Mutating an antibody Fv against an archaeal MoaD/ThiS family protein

The site on this archaeal MoaD/ThiS family protein posed a mixed chemical problem. Its helices, strands and loops placed nonpolar side chains among charged residues and exposed backbone groups, so a binder had to cover hydrophobic surface without leaving buried polar atoms unpaired. All structures and binding outcomes described here were computed, and none was measured.

Target sequence: MLVKVRAFAQFREILGKEMDMNIPEGSTVLSLLRSIGASSPAFREQAFAGSGGPNDYILLMINRKRIDPLNDLSILLNEGDELAIFPPVAGG

Starting Fv: VH: EVQLVESGGGLVQPGGSLRLSCAASGFTNTDLAVHWVRQAPGKGLEWVARIHPKYQIMRYADSVKGRFTISADTSKNTAYLQMNSLRAEDTAVYYCARNVEVDGEEVDAMGYWGQGTLVTVSS VL: DIQMTQSPSSLSASVGDRVTITCRASQDLYLSGRNRLAWYQQKPGKAPKLLIYWASSLHSGVPSRFSGSGSGTDFTLTISSLQPEDFATYYCQQNKTIPLTFGQGTKVEIK

Predicted structure:
Amino acid sequence: MLVKVRAFAQFREILGKEMDMNIPEGSTVLSLLRSIGASSPAFREQAFAGSGGPNDYILLMINRKRIDPLNDLSILLNEGDELAIFPPVAGG
Amino acid sequence: EVQLVESGGGLVQPGGSLRLSCAASGFTNTDLAVHWVRQAPGKGLEWVARIHPKYQIMRYADSVKGRFTISADTSKNTAYLQMNSLRAEDTAVYYCARNVEVDGEEVDAMGYWGQGTLVTVSS
Amino acid sequence: DIQMTQSPSSLSASVGDRVTITCRASQDLYLSGRNRLAWYQQKPGKAPKLLIYWASSLHSGVPSRFSGSGSGTDFTLTISSLQPEDFATYYCQQNKTIPLTFGQGTKVEIK
């Protein structure tokens, strides 16, 4: 199934503005983020905790709806979904 | 021997479509990214698109986004560029290229290139 | 987008000359421990050939007379003693940010 991923702010320098991904049916937000991290060491260094999950202060949206990076990573993705990834804003 | 061979170029009218193929042979690692790069007559190099076959991640230049689709069939060790809604400015030699690997790390530099296929978009 | 500017656009040189080509990026190319800059050689009617990756690493099979240097935004390709087979066009390319972008090229001609 085809999904679109958009990166914002400093993640645009690492990932570019947007990418298309062809992922297996049954893929989750977590499996998608792990696939991006495996393909981009720079993204992995900035976005992931040492446990292999994303840092809890990055912002994620599916189809313009904010999701909780701690509790919503098992959400299944569907054909045509758009994931937006934003860097942390709270520390600054 | 490592080899990339492009095919599918030709003459097409504006608004037409072509599908380019990039057949790879002799590669030990077939998961490395594949690029399409074009060169208009007498001009420099322009990056067009990239696919990571392992991760199925596709990227496009803004000038082709929405018109061109890159894909890869890992069972055939072949990448494709579907070009729709072609314009005169898409006239170029189209090269496929593949990233190198050094000490088990993929390097984002195009170490392998085909000889190119000419696409001419003319009324 | 990161713009890549090469200088000079062309040069004339003799066999045995030391040739220097510069490449300037509109943004810093350092990312994850590497300067994300490559150099390519292209002869007329032929595909490009990779010379240098990560700004200064020599690609396998490339003669040692080719070297790359620089960091951040300013990079240099040097040919220490120009050979007859080195008359070509040279391109730099950034690999930090999509879209990947090339310099406009530098043509090295026989004097």

Binder residues carry the prefix H: (heavy chain) or L: (light chain), and target residues carry none. Numbering is sequential along each chain and follows no antibody scheme.

In the starting model, H:Y55 of CDR-H2 lay against target helix residues A38 and S39, and H:I57 against M19 and M21. H:Q56 and H:M58 formed backbone hydrogen bonds with the target strand at N22 and D20, while H:R59 bonded to the L15 backbone. Framework H:K65 touched E18, and the light chain reached E13 and A42.

The first design combined Q to H at position L:27 with L to F at position L:31, and per the model the pair probably lowered affinity. In CDR-L1, L:Q27 had made no stable contact, whereas L:L31 had rested on target A42. A rigid ring may have fitted there less well, but the variant could not be docked reliably and neither mutation was tested alone.

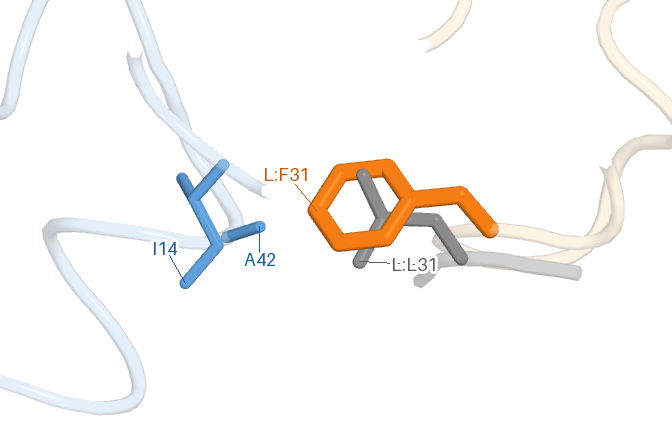
L to F at position L:31 near target I14 and A42, with the old side chain gray, the new one orange and target residues blue. Each close-up shows one of several predicted models, with close polar atoms joined by dashes; the discussion ignores those that don't recur across predictions.

In this model, S to N at position L:32 appeared to leave the binder worse at binding. The CDR-L1 serine had grazed target P41, A42 and E45. The new pose was uncertain, but a larger polar amide may have suited the nonpolar proline and alanine poorly.

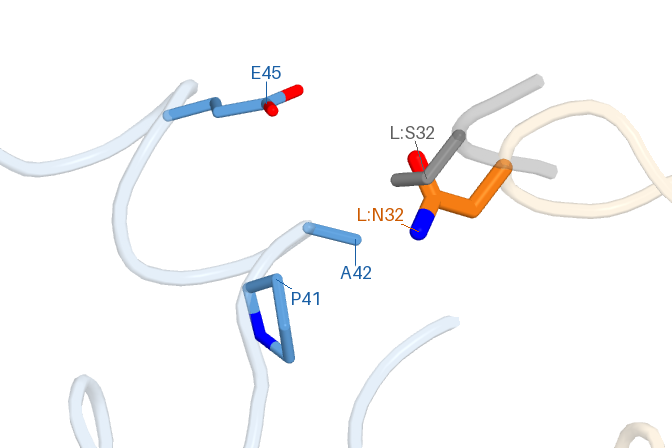
S to N at position L:32, with target P41, A42 and E45.

The predicted outcome of K to N at position L:96 was a less stable complex. This CDR-L3 lysine had formed a salt bridge with target E13, which a short, neutral asparagine could not reproduce. No dependable pose emerged, and the starting Fv remained the best design so far.

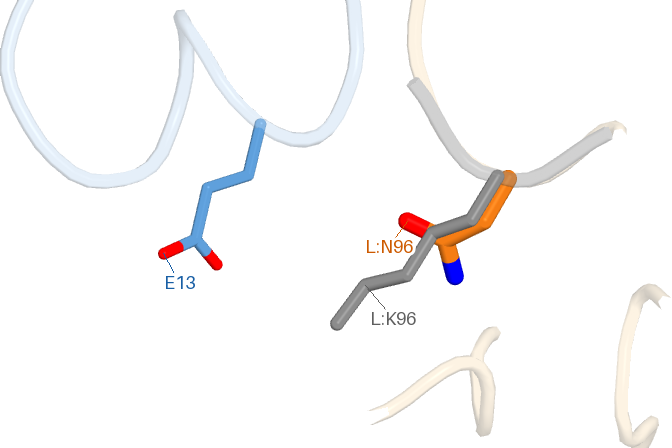
K to N at position L:96, with target E13.

Per the model, I to R at position H:57 with Q to A at position L:27 probably reduced affinity. The binding mode was unresolved. Placing a charge where H:I57 had met target M19 and M21 was a plausible cause, although the change at the noncontacting L:27 could not be excluded.

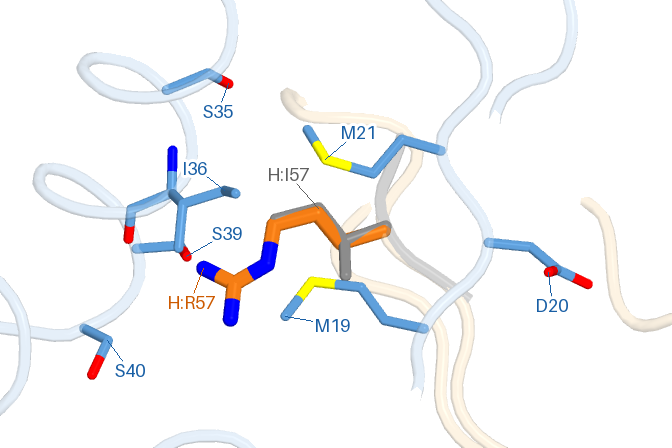
I to R at position H:57, laid onto the earlier pose, with target M19, D20, M21, S35, I36, S39 and S40.

L to D at position L:100 appeared to make the modelled Fv a better binder, and it was carried forward. Neither side chain held a contact from this CDR-L3 position, and H:M58 lost its packing against target M21. The contacts did not explain the gain.

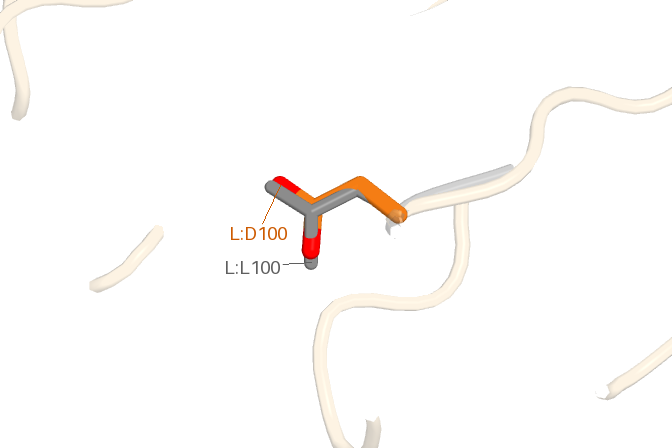
L to D at position L:100, with no target residue close enough to be drawn.

For Y to F at position H:55 with Q to T at position H:56, the computed outcome was a greatly destabilized complex with no reliable pose. The pair removed a hydroxyl from the ring beside target A38 and S39 and put a β-branched residue where the backbone had paired with N22. Either could have disturbed CDR-H2.

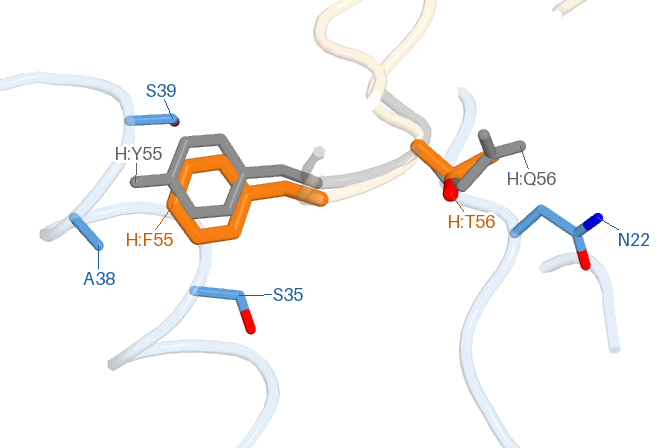
Y to F at position H:55 and Q to T at position H:56, with target N22, S35, A38 and S39.

According to the model, Y to H at position H:55 with I to V at position H:57 probably lowered affinity sharply. No placement was trustworthy. Both side chains became smaller, which may have reduced coverage of target A38 and S39 and of the two methionines at once.

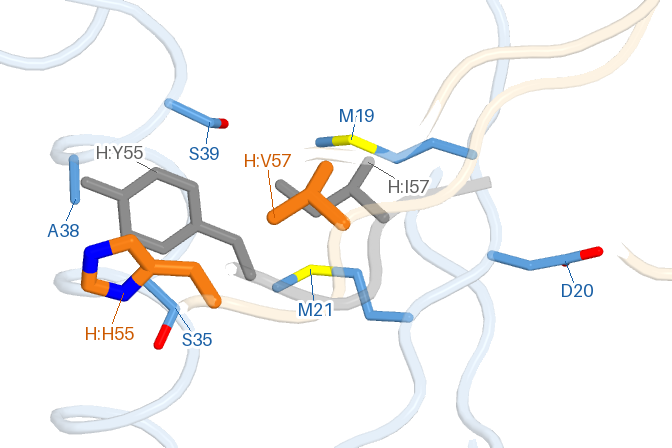
Y to H at position H:55 and I to V at position H:57, with target M19, D20, M21, S35, A38 and S39.

In this model, I to F at position L:98 appeared to improve binding, and it joined L:D100 in the best design so far. The CDR-L3 isoleucine had only brushed target G16, while phenylalanine lightly touched L15 as well. The ring may have reached more nonpolar surface, though the contacts were faint.

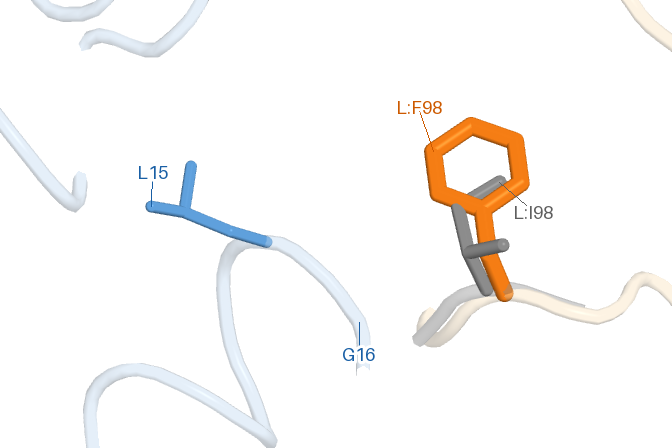
I to F at position L:98, with target L15 and G16.

T to N at position L:97 was predicted to destabilize the complex. The CDR-L3 threonine had packed against target E13 and hydrogen-bonded to its backbone. Asparagine kept the packing but lost the bond, and in this loop context gained nothing in return.

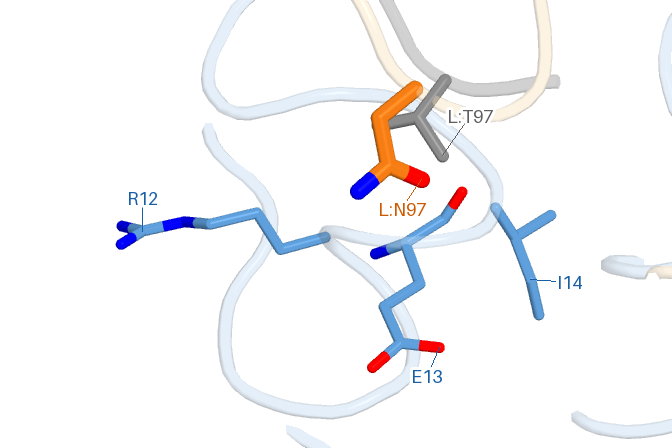
T to N at position L:97, with target R12, E13 and I14.

Per the model, Y to H at position H:55 with K to R at position L:96 probably weakened binding. Histidine still lay against target A38 and S39. Arginine formed a salt bridge and a backbone hydrogen bond with E13, which the lysine by then only grazed. The added bonds did not rescue the pair, perhaps because the smaller, more polar ring covered the helix less well.

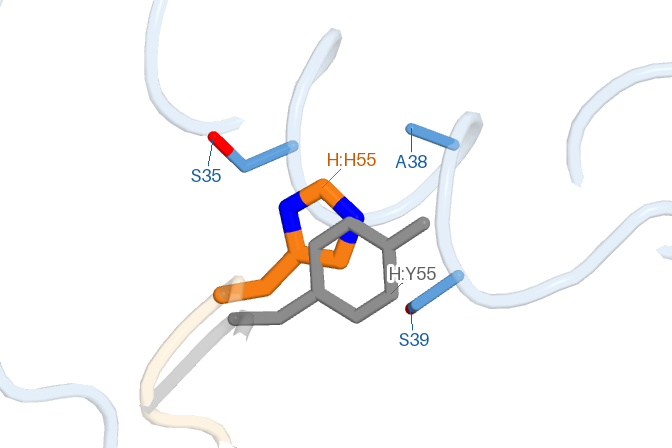
Y to H at position H:55, with target S35, A38 and S39.

I to Y at position H:57 appeared to leave the modelled binder far worse at binding. The variant had no credible pose. The space that isoleucine filled against target M19 and M21 may have been too tight for a phenol ring, particularly between two residues paired with the target backbone.

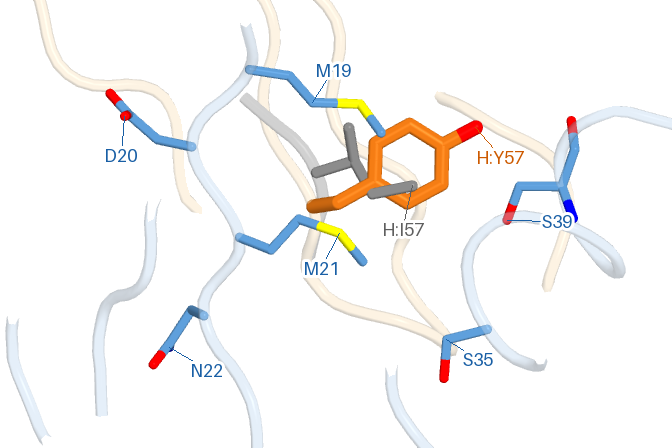
I to Y at position H:57, with target M19, D20, M21, N22, S35 and S39.

The predicted outcome of S to K at position L:57 with K to L at position L:96 was a less stable complex. Position L:57, in CDR-L2, stayed out of contact, and leucine merely skimmed target E13 and I14. The backbone bond accepted or donated by L:T97 moved from E13 to R12, and H:Y55 gained one to A38. Losing the positive charge near E13 may have contributed, but the mutations were not separated.

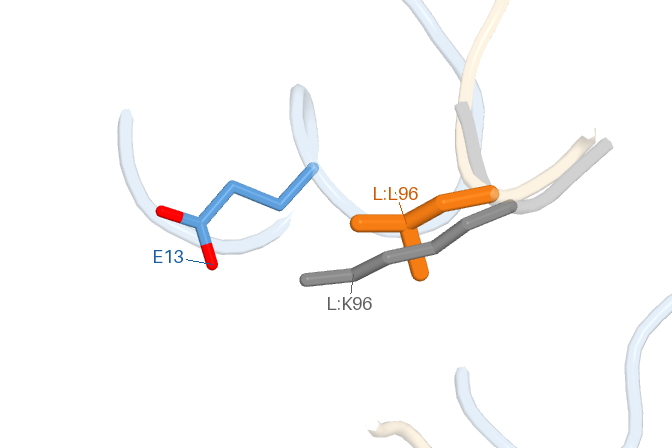
K to L at position L:96, with target E13.

By the model's estimate, Y to G at position H:55 probably cost a great deal of affinity. Glycine removed the whole side chain that had covered target A38 and S39, and the pose became uncertain. This lone mutation implicated the tyrosine directly, although added loop flexibility may also have mattered.

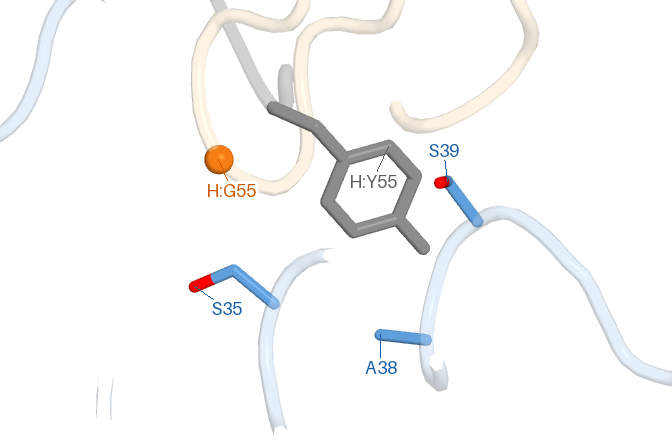
Y to G at position H:55, with target S35, A38 and S39.

In this model, Y to V at position H:55 with S to A at position L:32 appeared to make binding much worse. Valine left target A38 and only brushed N22, S35 and S39, whereas alanine firmed up the light contact with A42. Given the glycine result, loss of the ring was the likelier cause.

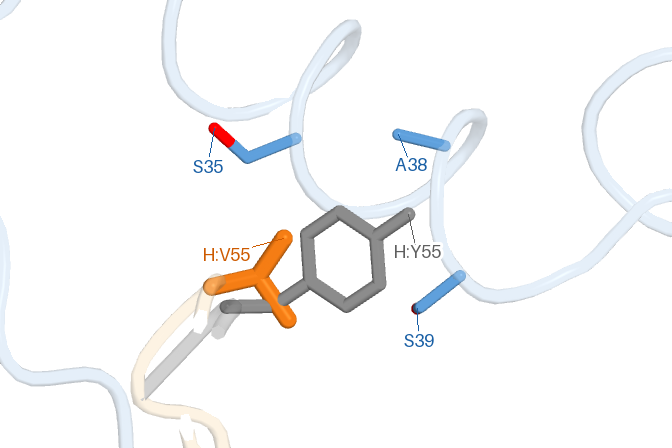
Y to V at position H:55, with target S35, A38 and S39.

T to R at position L:97 gave a complex computed to be less stable. Arginine gave up the packing and backbone bond at target E13 and made only glancing contact with E13 and the like-charged R12. H:Y55 gained a bond to the A38 backbone, but H:K65 lost E18. As with asparagine, an unreplaced hydrogen bond may have been the cost.

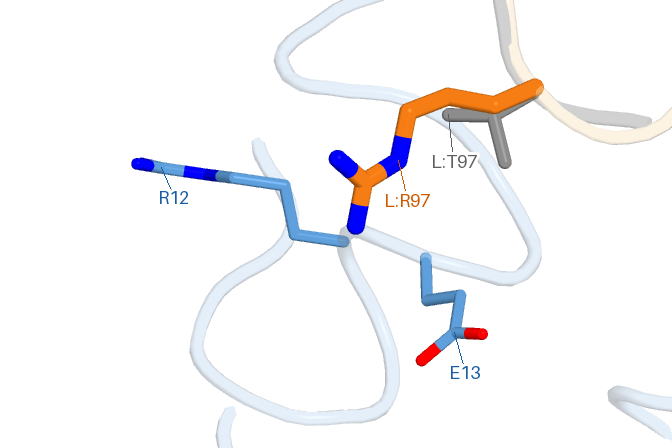
T to R at position L:97, with target R12 and E13.

Per the model, H to D at position H:52 with S to T at position L:32 probably boosted affinity, and both were retained. Threonine packed against target A42 where serine had scarcely reached it, plausibly through its extra methyl group. Position H:52, in CDR-H2, made no stable contact in either form, though nearby H:Y55 gained packing on S35. Neither mutation could be credited alone.

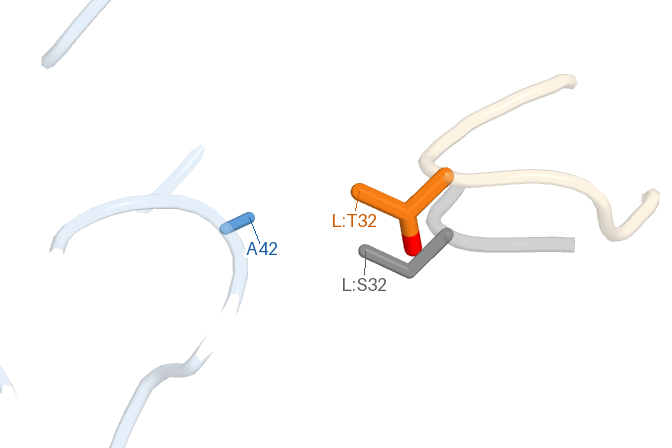
S to T at position L:32, with target A42.

In this model, T to N at position L:97 with P to V at position L:99 appeared to improve binding, giving a new best design so far. L:N97 gave up the bond to target E13, packed against I14 and G16, and formed a backbone-to-backbone bond with G16. L:V99 grazed G16, where proline had made no lasting contact. L:L31 picked up I14 and A42, and L:F98 reached S40. Asparagine had fared worse in the earlier background, so removing proline may have freed CDR-L3 to settle differently, although valine was never tested alone.

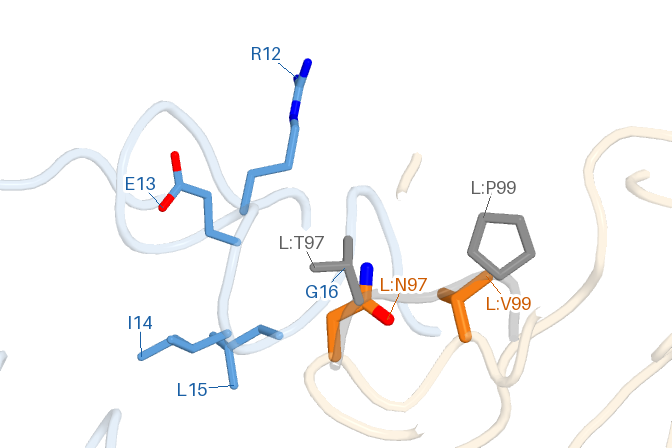
T to N at position L:97 and P to V at position L:99, with target R12, E13, I14, L15 and G16.

The predicted outcome of I to L at position H:57 was a destabilized complex. Leucine still packed against target M19 and M21, so the contacts did not account for the loss. Isoleucine's β-branched shape may have fitted better or favored the extended backbone.

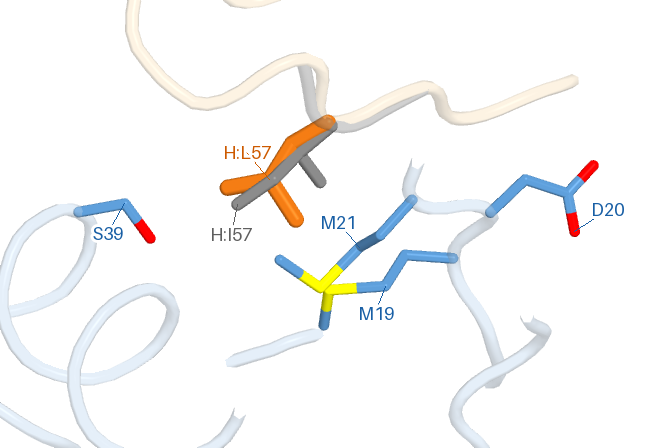
I to L at position H:57, with target M19, D20, M21 and S39.

The best design overall therefore carried H:D52, L:T32, L:N97, L:F98, L:V99 and L:D100. It was predicted to bind far better than the starting Fv, with a confidently modelled interface that included a salt bridge from framework H:D62 to target K17.

Final Fv: VH: EVQLVESGGGLVQPGGSLRLSCAASGFTNTDLAVHWVRQAPGKGLEWVARIDPKYQIMRYADSVKGRFTISADTSKNTAYLQMNSLRAEDTAVYYCARNVEVDGEEVDAMGYWGQGTLVTVSS VL: DIQMTQSPSSLSASVGDRVTITCRASQDLYLTGRNRLAWYQQKPGKAPKLLIYWASSLHSGVPSRFSGSGSGTDFTLTISSLQPEDFATYYCQQNKNFVDTFGQGTKVEIK

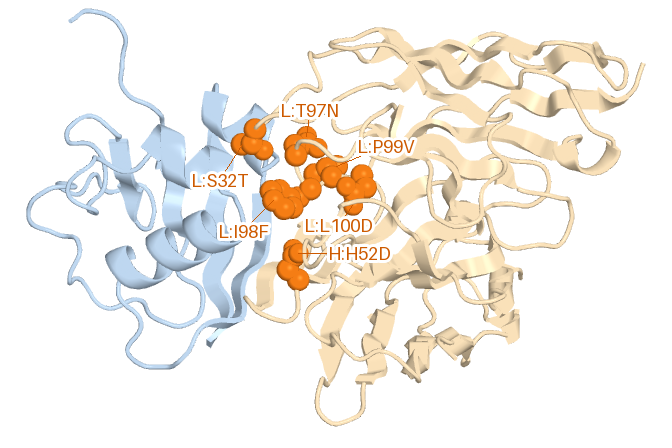
The whole final complex, with the target pale blue, the binder pale orange and side chains that differ from the start as orange spheres.

The predictions favored an intact CDR-H2 core: tyrosine at H:55 over target A38 and S39, isoleucine at H:57 against M19 and M21, and backbone bonds from H:56, H:58 and H:59 to N22, D20 and L15. In the light chain they favored leucine at L:31 against I14 and A42, a compact threonine at L:32 on A42, and an aromatic ring at L:98 by L15 and S40. Position L:97 did best when it bonded to the target backbone, with asparagine favored only in the design that also had valine at L:99. Aspartate at L:100 was preferred for reasons the contacts did not reveal. The predictions argued against replacing H:Y55, changing the size or shape of H:I57, removing the lysine at L:96 near E13, or introducing asparagine at L:32 or arginine at L:97.